Side-chain swaps in an antibody against a DinB family protein

An aspartate on a helix rich in acidic residues marked this site on the target, a DinB family protein from Actinomycetota. In the starting antibody Fv, one basic side chain from each of VH and VL reached toward it. All structures and binding effects described here were model predictions, not experimental findings.

Target sequence: MDRDALLGREDEAWSAFVDAFAGLPDDRREVEGVVPGWSVKDLVWHCGYWADYVGDVLERISAGQPEPPDQDWEALNTMVAEDGKRLPWDEVIVAAERGRDRARAALIAMSDVTDAAASEFTDETFDHYEEHTAEIAAFAAAGKG

Starting design: VH: QVQLQESGPGLVKPSETLSLTCTVSGFSDVSNTIHWVRQAPGKGLEWLGVIIAPVLTLYNTPFTSRLTISVDTSKNQFSLKLSSVTAADTAVYYCARFRSSRFRHWGQGTLVTVSS VL: EIVLTQSPDFQSVTPKEKVTITCRASQSIDFDLHWYQQKPDQSPKLLIKHASVLLSGIPSRFSGSGSGTDFTLTINSLEAEDAATYYCQQSYNFRVTFGQGTKLEIK

Folding the sequences together gives this model.
């Protein structure tokens, strides 16, 4: 998939992600249970973190540097989530937008978008946003009950 | 580290309801989207459906009238019920963790035979 | 429904031979196609994501290609342990579908 197609899918998925929580009252943003132990705020932080992460991966690829090593991704997700719980919503959303912006900028700056780079971008941007958008939509629907 | 375990009766009579449980362990509190997939003896993989907690389900079209997929989040258990079974429902039933648009973790599968 | 059609259904192959398996989608699915290997009495194992990206730990004799509607899995120099059934799976939408499978046997 070429660069313009990847950026288009990312923009579409991010817009849908934002729409999924934009109508939620303030007091529901931090209610846990969208997924076990996590709120909408936690998922916004989480998606922003991984978008930022893939920005770093693409920057390394462009610079001819080694990719980050494999690690216990489940444990990392837990530690990252604990950090985000300490922040207010306004800081979480700004950080998530910055992570998104980094991922997009890294893809734009690549001279050659390899299959591996496209796959990493897909995994940590629009596929990831879409997965959690569905969870947030289910949570919002259940609350209207 | 992620482990999935299917359980339930290996033999079900025709016209009755097949009922299975998938217990998921060895993971952090990140999303567990669990799908059910079956495989009749000597046949290919057939996707059955998914629950996106707590209430959103999506079923493969031929099964929409017979299939119920649910979750008990307190036990981290996913359930499948298939009503009005026939011999055609004899299969190995898998639960599988779907992440990043693909199935990386599968249970070992459990054979369910529909026979009188 | 996105239908995935594999070819061939079955192939008897000789070690060291190059083997090609195809998967055709009923509509464009971009590169949202993944390949699995299933050995007898085992659960499926993911080999390739996004049509062409080999997972860590999978032998380099496996490769994938394609986009849109036509996809190919290639085993460049077949080994006896590669005798298995291979499935493609699309992720273009949440209504997941699999190809019908391609069974490889060693002569």
């Amino acid at each position: 998939m070429d660069r313009d197609a990847l950026l288009g899918r990312e923009d579409e998925a991010w817009s849908a992600f934002v729409d999924a929580f934009a109508g939620l009252p303030d007091d529901r943003r931090e209610v846990e249970g969208v997924v076990p132990g996590w709120s909408v705020k936690d998922l916004v932080w989480h998606c922003g973190y991984w978008a930022d992460y893939v920005g770093d991966v693409l920057e390394r690829i462009s610079a001819g540097q080694p990719e980050p090593p494999d690690q216990d991704w489940e444990a990392l997700n837990t530690m990252v989530a604990e950090d985000g719980k300490r922040l207010p919503w306004d800081e979480v959303i700004v950080a998530a937008e910055r992570g998104r912006d980094r991922a997009r900028a890294a893809l734009i700056a690549m001279s050659d978008v390899t299959d591996a780079a496209a796959s990493e971008f897909t995994d940590e941007t629009f596929d990831h946003y879409e997965e959690h958008t569905a969870e947030i939509a289910a949570f919002a629907a259940a609350g209207k009950g | 580290q992620v482990q999935l375990q299917e359980s339930g009766p290996g033999l079900v009579k025709p016209s009755e309801t097949l009922s299975l449980t998938c217990t998921v362990s060895g993971f952090s509190d990140v999303s567990n989207t669990i799908h059910w997939v079956r495989q009749a003896p000597g046949k290919g993989l057939e996707w059955l459906g998914v629950i996106i907690a707590p209430v959103l389900t999506l079923y493969n079209t031929p099964f929409t009238s017979r299939l119920t997929i649910s979750v008990d989040t307190s036990k981290n258990q996913f359930s499948l019920k298939l009503s009005s079974v026939t011999a055609a429902d004899t299969a190995v039933y898998y639960c599988a963790r779907f992440r990043s648009s693909r199935f990386r973790h599968w249970g070992q599968g459990t054979l369910v035979t529909v026979s009188s | 429904e996105i239908v995935l059609t594999q070819s061939p259904d079955f192939q008897s192959v000789t070690p060291k031979e190059k083997v090609t398996i195809t998967c055709r989608a009923s509509q464009s699915i971009d590169f949202d196609l993944h390949w699995y290997q299933q050995k007898p009495d085992q659960s499926p194992k993911l080999l390739i994501k996004h049509a062409s990206v080999l997972l860590s730990g999978i032998p380099s004799r496996f490769s994938g290609s394609g986009s849109g509607t036509d996809f190919t899995l290639t085993i460049n120099s077949l080994e006896a342990e590669d005798a298995a059934t291979y499935y493609c799976q699309q992720s273009y939408n949440f209504r997941v579908t699999f190809g019908q499978g391609t069974k490889l046997e060693i002569k």

Binder residues carry a VH or VL label, and unlabelled residues belong to the target. Numbering runs sequentially along each chain and follows no antibody scheme. Each trial was compared with the baseline, the best design up to that point.

Applied to this binder in trial 1, VL K49→Q was predicted to be highly detrimental to binding. This framework lysine had formed a salt bridge with that aspartate, D123. With glutamine, the complex could not be placed reliably, which suggested that a neutral amide was no substitute for the charge.

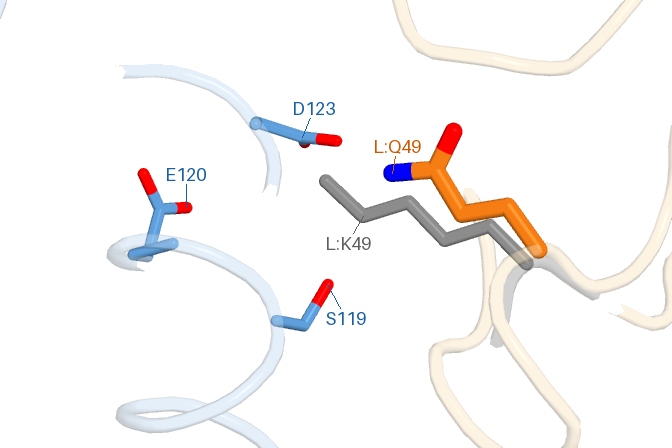
VL K49→Q is overlaid on the baseline pose near S119, E120 and D123, with the old side chain gray, the new one orange and target residues blue. Each close-up shows one of several predicted models, with close polar atoms joined by dashes; the text counts only contacts that most of the models share.

Trial 2 examined VH V30→P. Predicted binding was essentially unaffected, and the baseline stood. In CDR-H1, valine had rested against W38 and H46. Proline kept W38 and exchanged H46 for V35, while the VH S28 backbone gained a hydrogen bond to E74. The patch apparently accepted either small nonpolar residue.

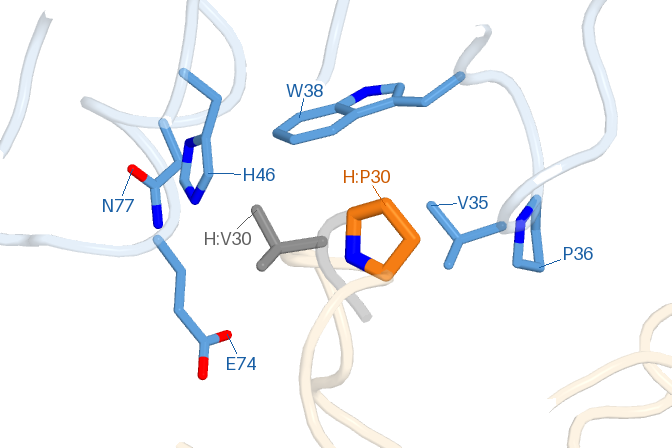
VH V30→P is shown with V35, W38, H46 and E74.

The VH R97→K variant of trial 3, modelled with the target, was seemingly a weaker binder. This CDR-H3 arginine had made no consistent target contact, and the lysine variant had no dependable pose. The contacts left the loss unexplained, although keeping the charge was evidently insufficient.

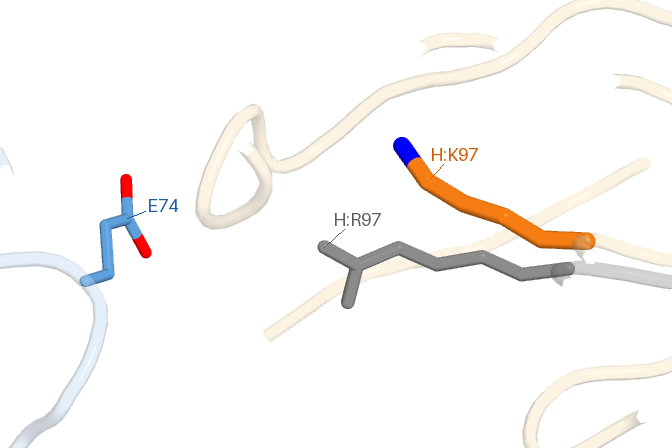
VH R97→K is shown with E74.

In trial 4, VL F31→I was predicted to be detrimental to binding. The CDR-L1 phenylalanine had lain against M1, A118 and T122. Isoleucine left the binding arrangement uncertain, perhaps because a side chain branched close to the backbone suited this loop poorly.

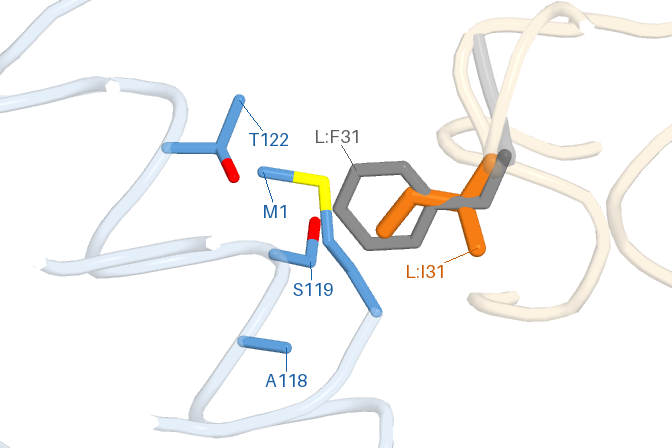
VL F31→I is shown with M1, A118 and T122.

Trial 5 examined VH S101→R. Predicted binding was enhanced, and the swap entered the baseline. In CDR-H3, serine had hydrogen-bonded to D127. Arginine lay along D127 and formed salt bridges with both it and E130. Reaching two carboxylates probably outweighed the costs: the arginine approached the positive R9, VL D32 lost its salt bridge to R9, and VH D29 neared the negative E74. VH S28 also gained a hydrogen bond to T78.

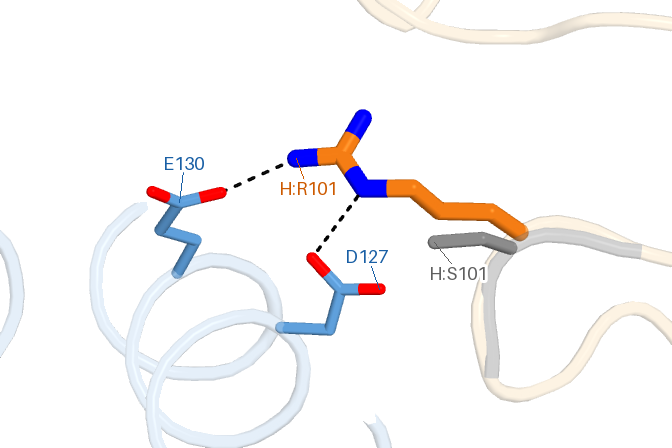
VH S101→R is shown with D127 and E130.

Modelled in the complex, the VH R102→K variant of trial 6 appeared to bind more weakly. This CDR-H3 arginine had supplied the other salt bridge to D123, and with lysine no reliable pose emerged. The longer reach and forked hydrogen bonding of arginine may have mattered.

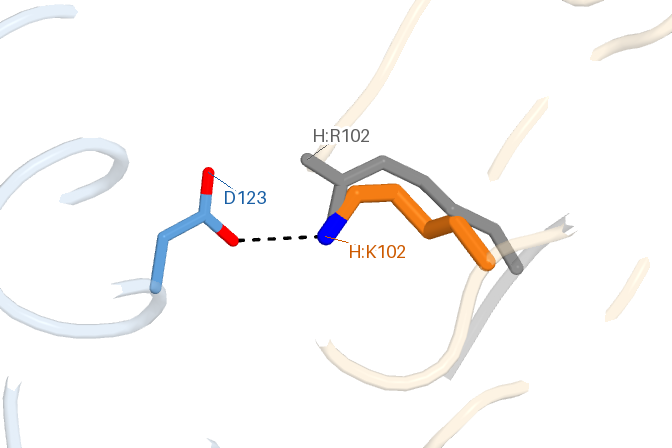
VH R102→K is shown with D123.

Applied in trial 7, VL F31→P was predicted to benefit binding, and it was carried forward. Phenylalanine had contacted M1 and T122 in the baseline, whereas proline only grazed M1. Elsewhere, VL F94 settled against E131 and A134, and VH D29 left the vicinity of E74, although VH S28 lost hydrogen bonds to E74 and T78. Proline restricts the backbone, so the gain plausibly came from loop shape and a reseating of the Fv.

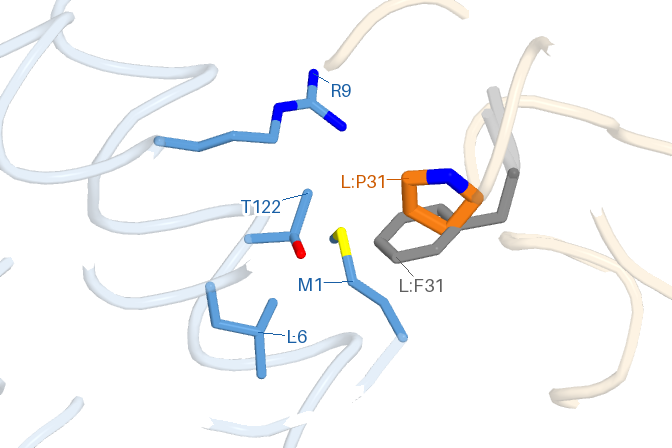
VL F31→P is shown with M1, R9 and T122.

Trial 8 examined VH P54→E. Computed binding was greatly enhanced, and this variant became the baseline. The CDR-H2 proline had sat against A138, while glutamate merely brushed P36. However, VH A53 now met E135, VH V55 met A142, and VL P31 met T122. VH R101 no longer crowded R9, though the VH S100 backbone lost a hydrogen bond to E131. Glutamate's own contact hardly explained the gain; removing proline may have freed its neighbours to fit the helix.

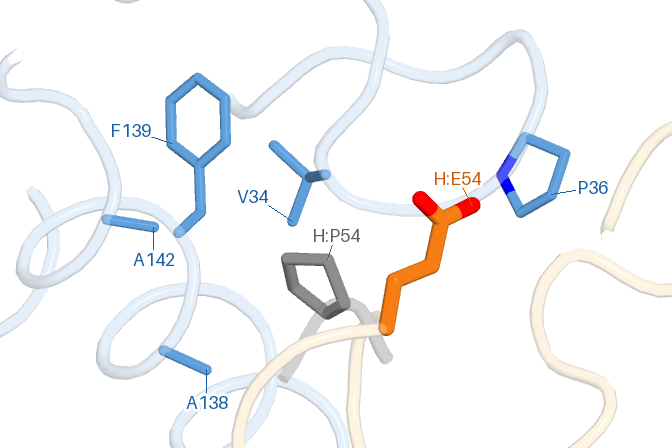
VH P54→E is shown with P36, A138 and A142.

The modelled VH I52→V variant of trial 9 was seemingly a weaker binder. Both side chains rested on E135 from CDR-H2, but with valine, VH R101 again lay close to R9. Losing a methylene group may have loosened the fit.

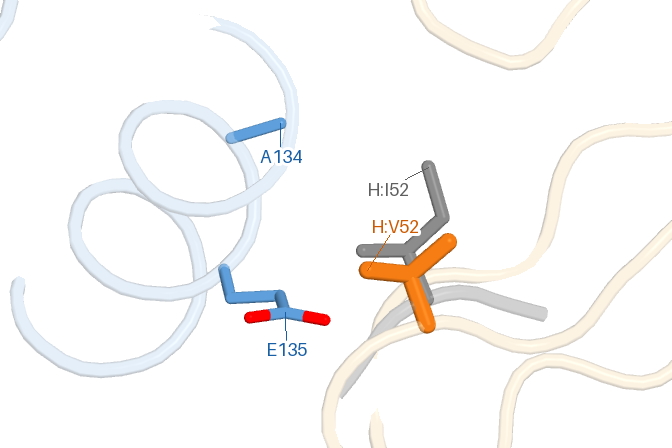
VH I52→V is shown with A134 and E135.

In trial 10, VL D32→L was predicted to be strongly detrimental to binding. The CDR-L1 aspartate had sat near the like charge of D127. Leucine removed that repulsion but only skimmed R9 and T122. VL P31 lost T122, and the hydrogen bonds from VH S31 to E135 and from the VL D30 backbone to R9 disappeared. New salt bridges, VL D30 with R9 and VL K49 with E120, did not compensate. A hydrophobic side chain probably fitted these charged surroundings badly.

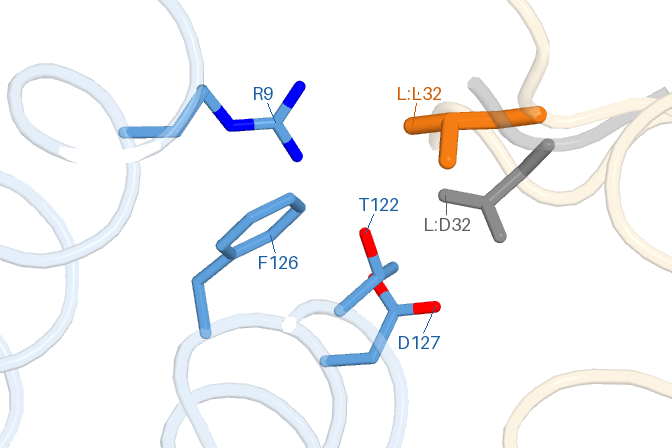
VL D32→L is shown with R9, T122 and D127.

Trial 11 examined VL P31→I. Predicted binding was sharply diminished. By now proline nestled against M1, T122 and F126, of which isoleucine retained only M1. The same hydrogen bonds were lost as in trial 10, and VH R101 approached R9. Isoleucine had thus trailed both phenylalanine and proline here, suggesting that shape counted for more than hydrophobicity.

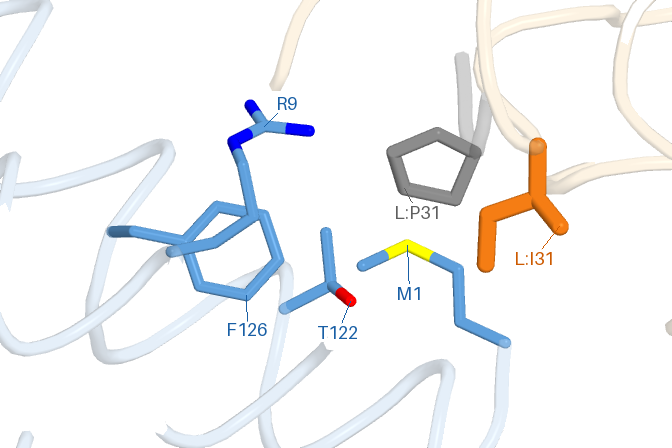
VL P31→I is shown with M1, T122 and F126.

Modelled with the target, the VL F94→Y variant of trial 12 appeared to be a weaker binder. In CDR-L3, tyrosine preserved the ring's contacts with E131 and A134 and added a hydrogen bond to the E131 backbone. Further hydrogen bonds formed elsewhere, but VH S31 and VH A53 both lost E135. Accommodating the hydroxyl may have cost more than it returned.

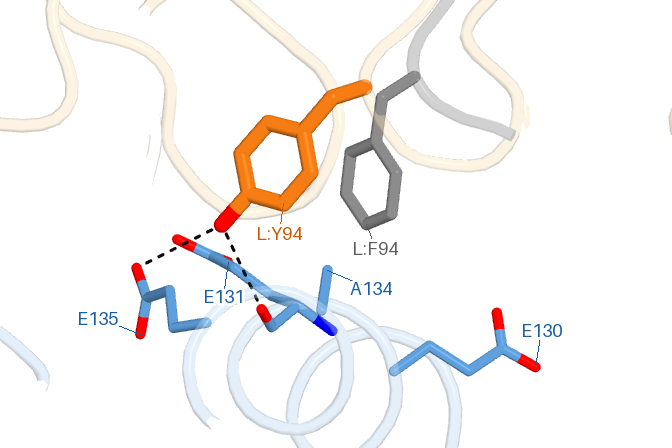
VL F94→Y is shown with E131, A134 and E135.

Applied in trial 13, VL V53→T was predicted to be very detrimental to binding. The CDR-L2 valine had lain against D115 and S119, and threonine kept only S119. VH S31 lost its hydrogen bond to E135, and VH R101 neared R9. Because the two side chains have similar shapes, replacing a methyl with a polar hydroxyl was the likely cause.

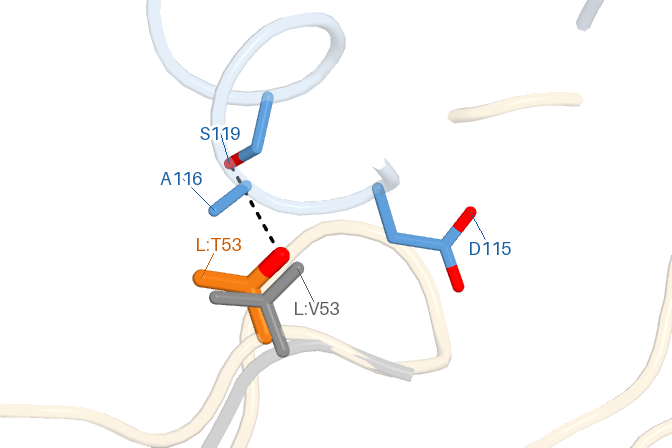
VL V53→T is shown with D115, A116 and S119.

Trial 14 examined VH I52→L. Predicted binding was diminished. Leucine gave up isoleucine's contact with E135 for glancing ones with A134 and A138. VH A53 shifted from E135 to A138, which VH V55 lost, and new hydrogen bonds from VH T33 and VH S100 did not offset the change. Together with trial 9, this suggested that both the length and the branching of isoleucine mattered.

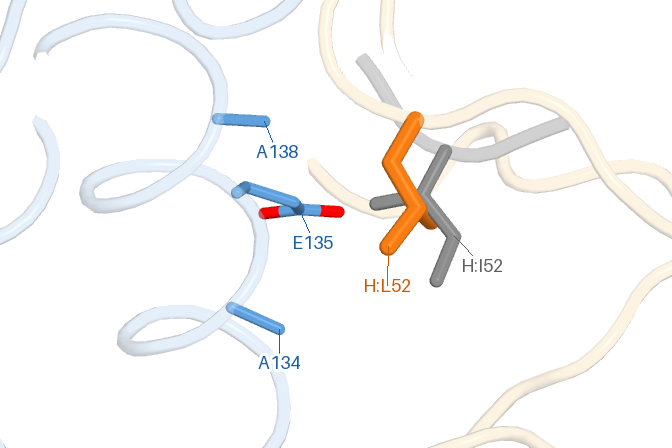
VH I52→L is shown with A134, E135 and A138.

The best design was therefore VH S101→R + VL F31→P + VH P54→E. Its interface was modelled with confidence, and it was predicted to bind far better than the start.

Final design: VH: QVQLQESGPGLVKPSETLSLTCTVSGFSDVSNTIHWVRQAPGKGLEWLGVIIAEVLTLYNTPFTSRLTISVDTSKNQFSLKLSSVTAADTAVYYCARFRSRRFRHWGQGTLVTVSS VL: EIVLTQSPDFQSVTPKEKVTITCRASQSIDPDLHWYQQKPDQSPKLLIKHASVLLSGIPSRFSGSGSGTDFTLTINSLEAEDAATYYCQQSYNFRVTFGQGTKLEIK

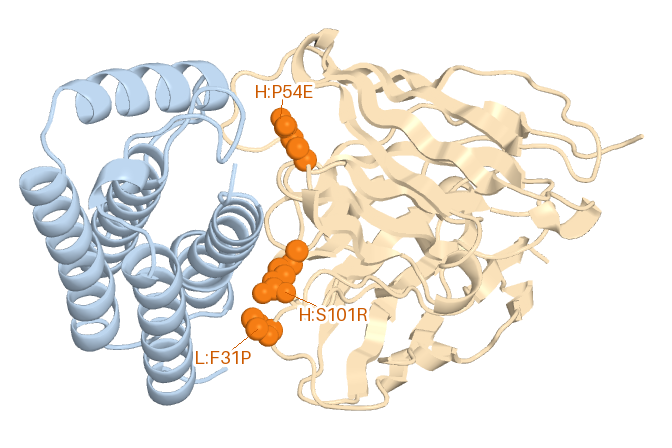
The whole final complex is shown with the target pale blue, the binder pale orange and the side chains that differ from the start as orange spheres.

Overall, the predictions favored positive side chains facing the target's acids: VL K49 and VH R102 at D123, and VH R101 at D127 and E130. In the final model, VH R97 also paired with E74 and VH R99 with E131. Around these charges, the predictions favored closely fitted nonpolar residues: VL P31 against M1, T122 and F126, VL V53 against D115 and S119, VL F94 against E131 and A134, and VH I52 against E135. Glutamate was preferred to proline at VH 54, while VH 30 accepted valine or proline.

The changes to avoid were neutralizing VL K49, putting lysine at VH 97 or VH 102, adding a hydroxyl at VL 53 or VL 94, and placing isoleucine at VL 31, leucine at VL 32, or valine or leucine at VH 52. Several disfavored variants also lost the hydrogen bond from VH S31 to E135 or brought VH R101 near R9, so the predictions favored swaps that left the distant parts of the interface well seated too.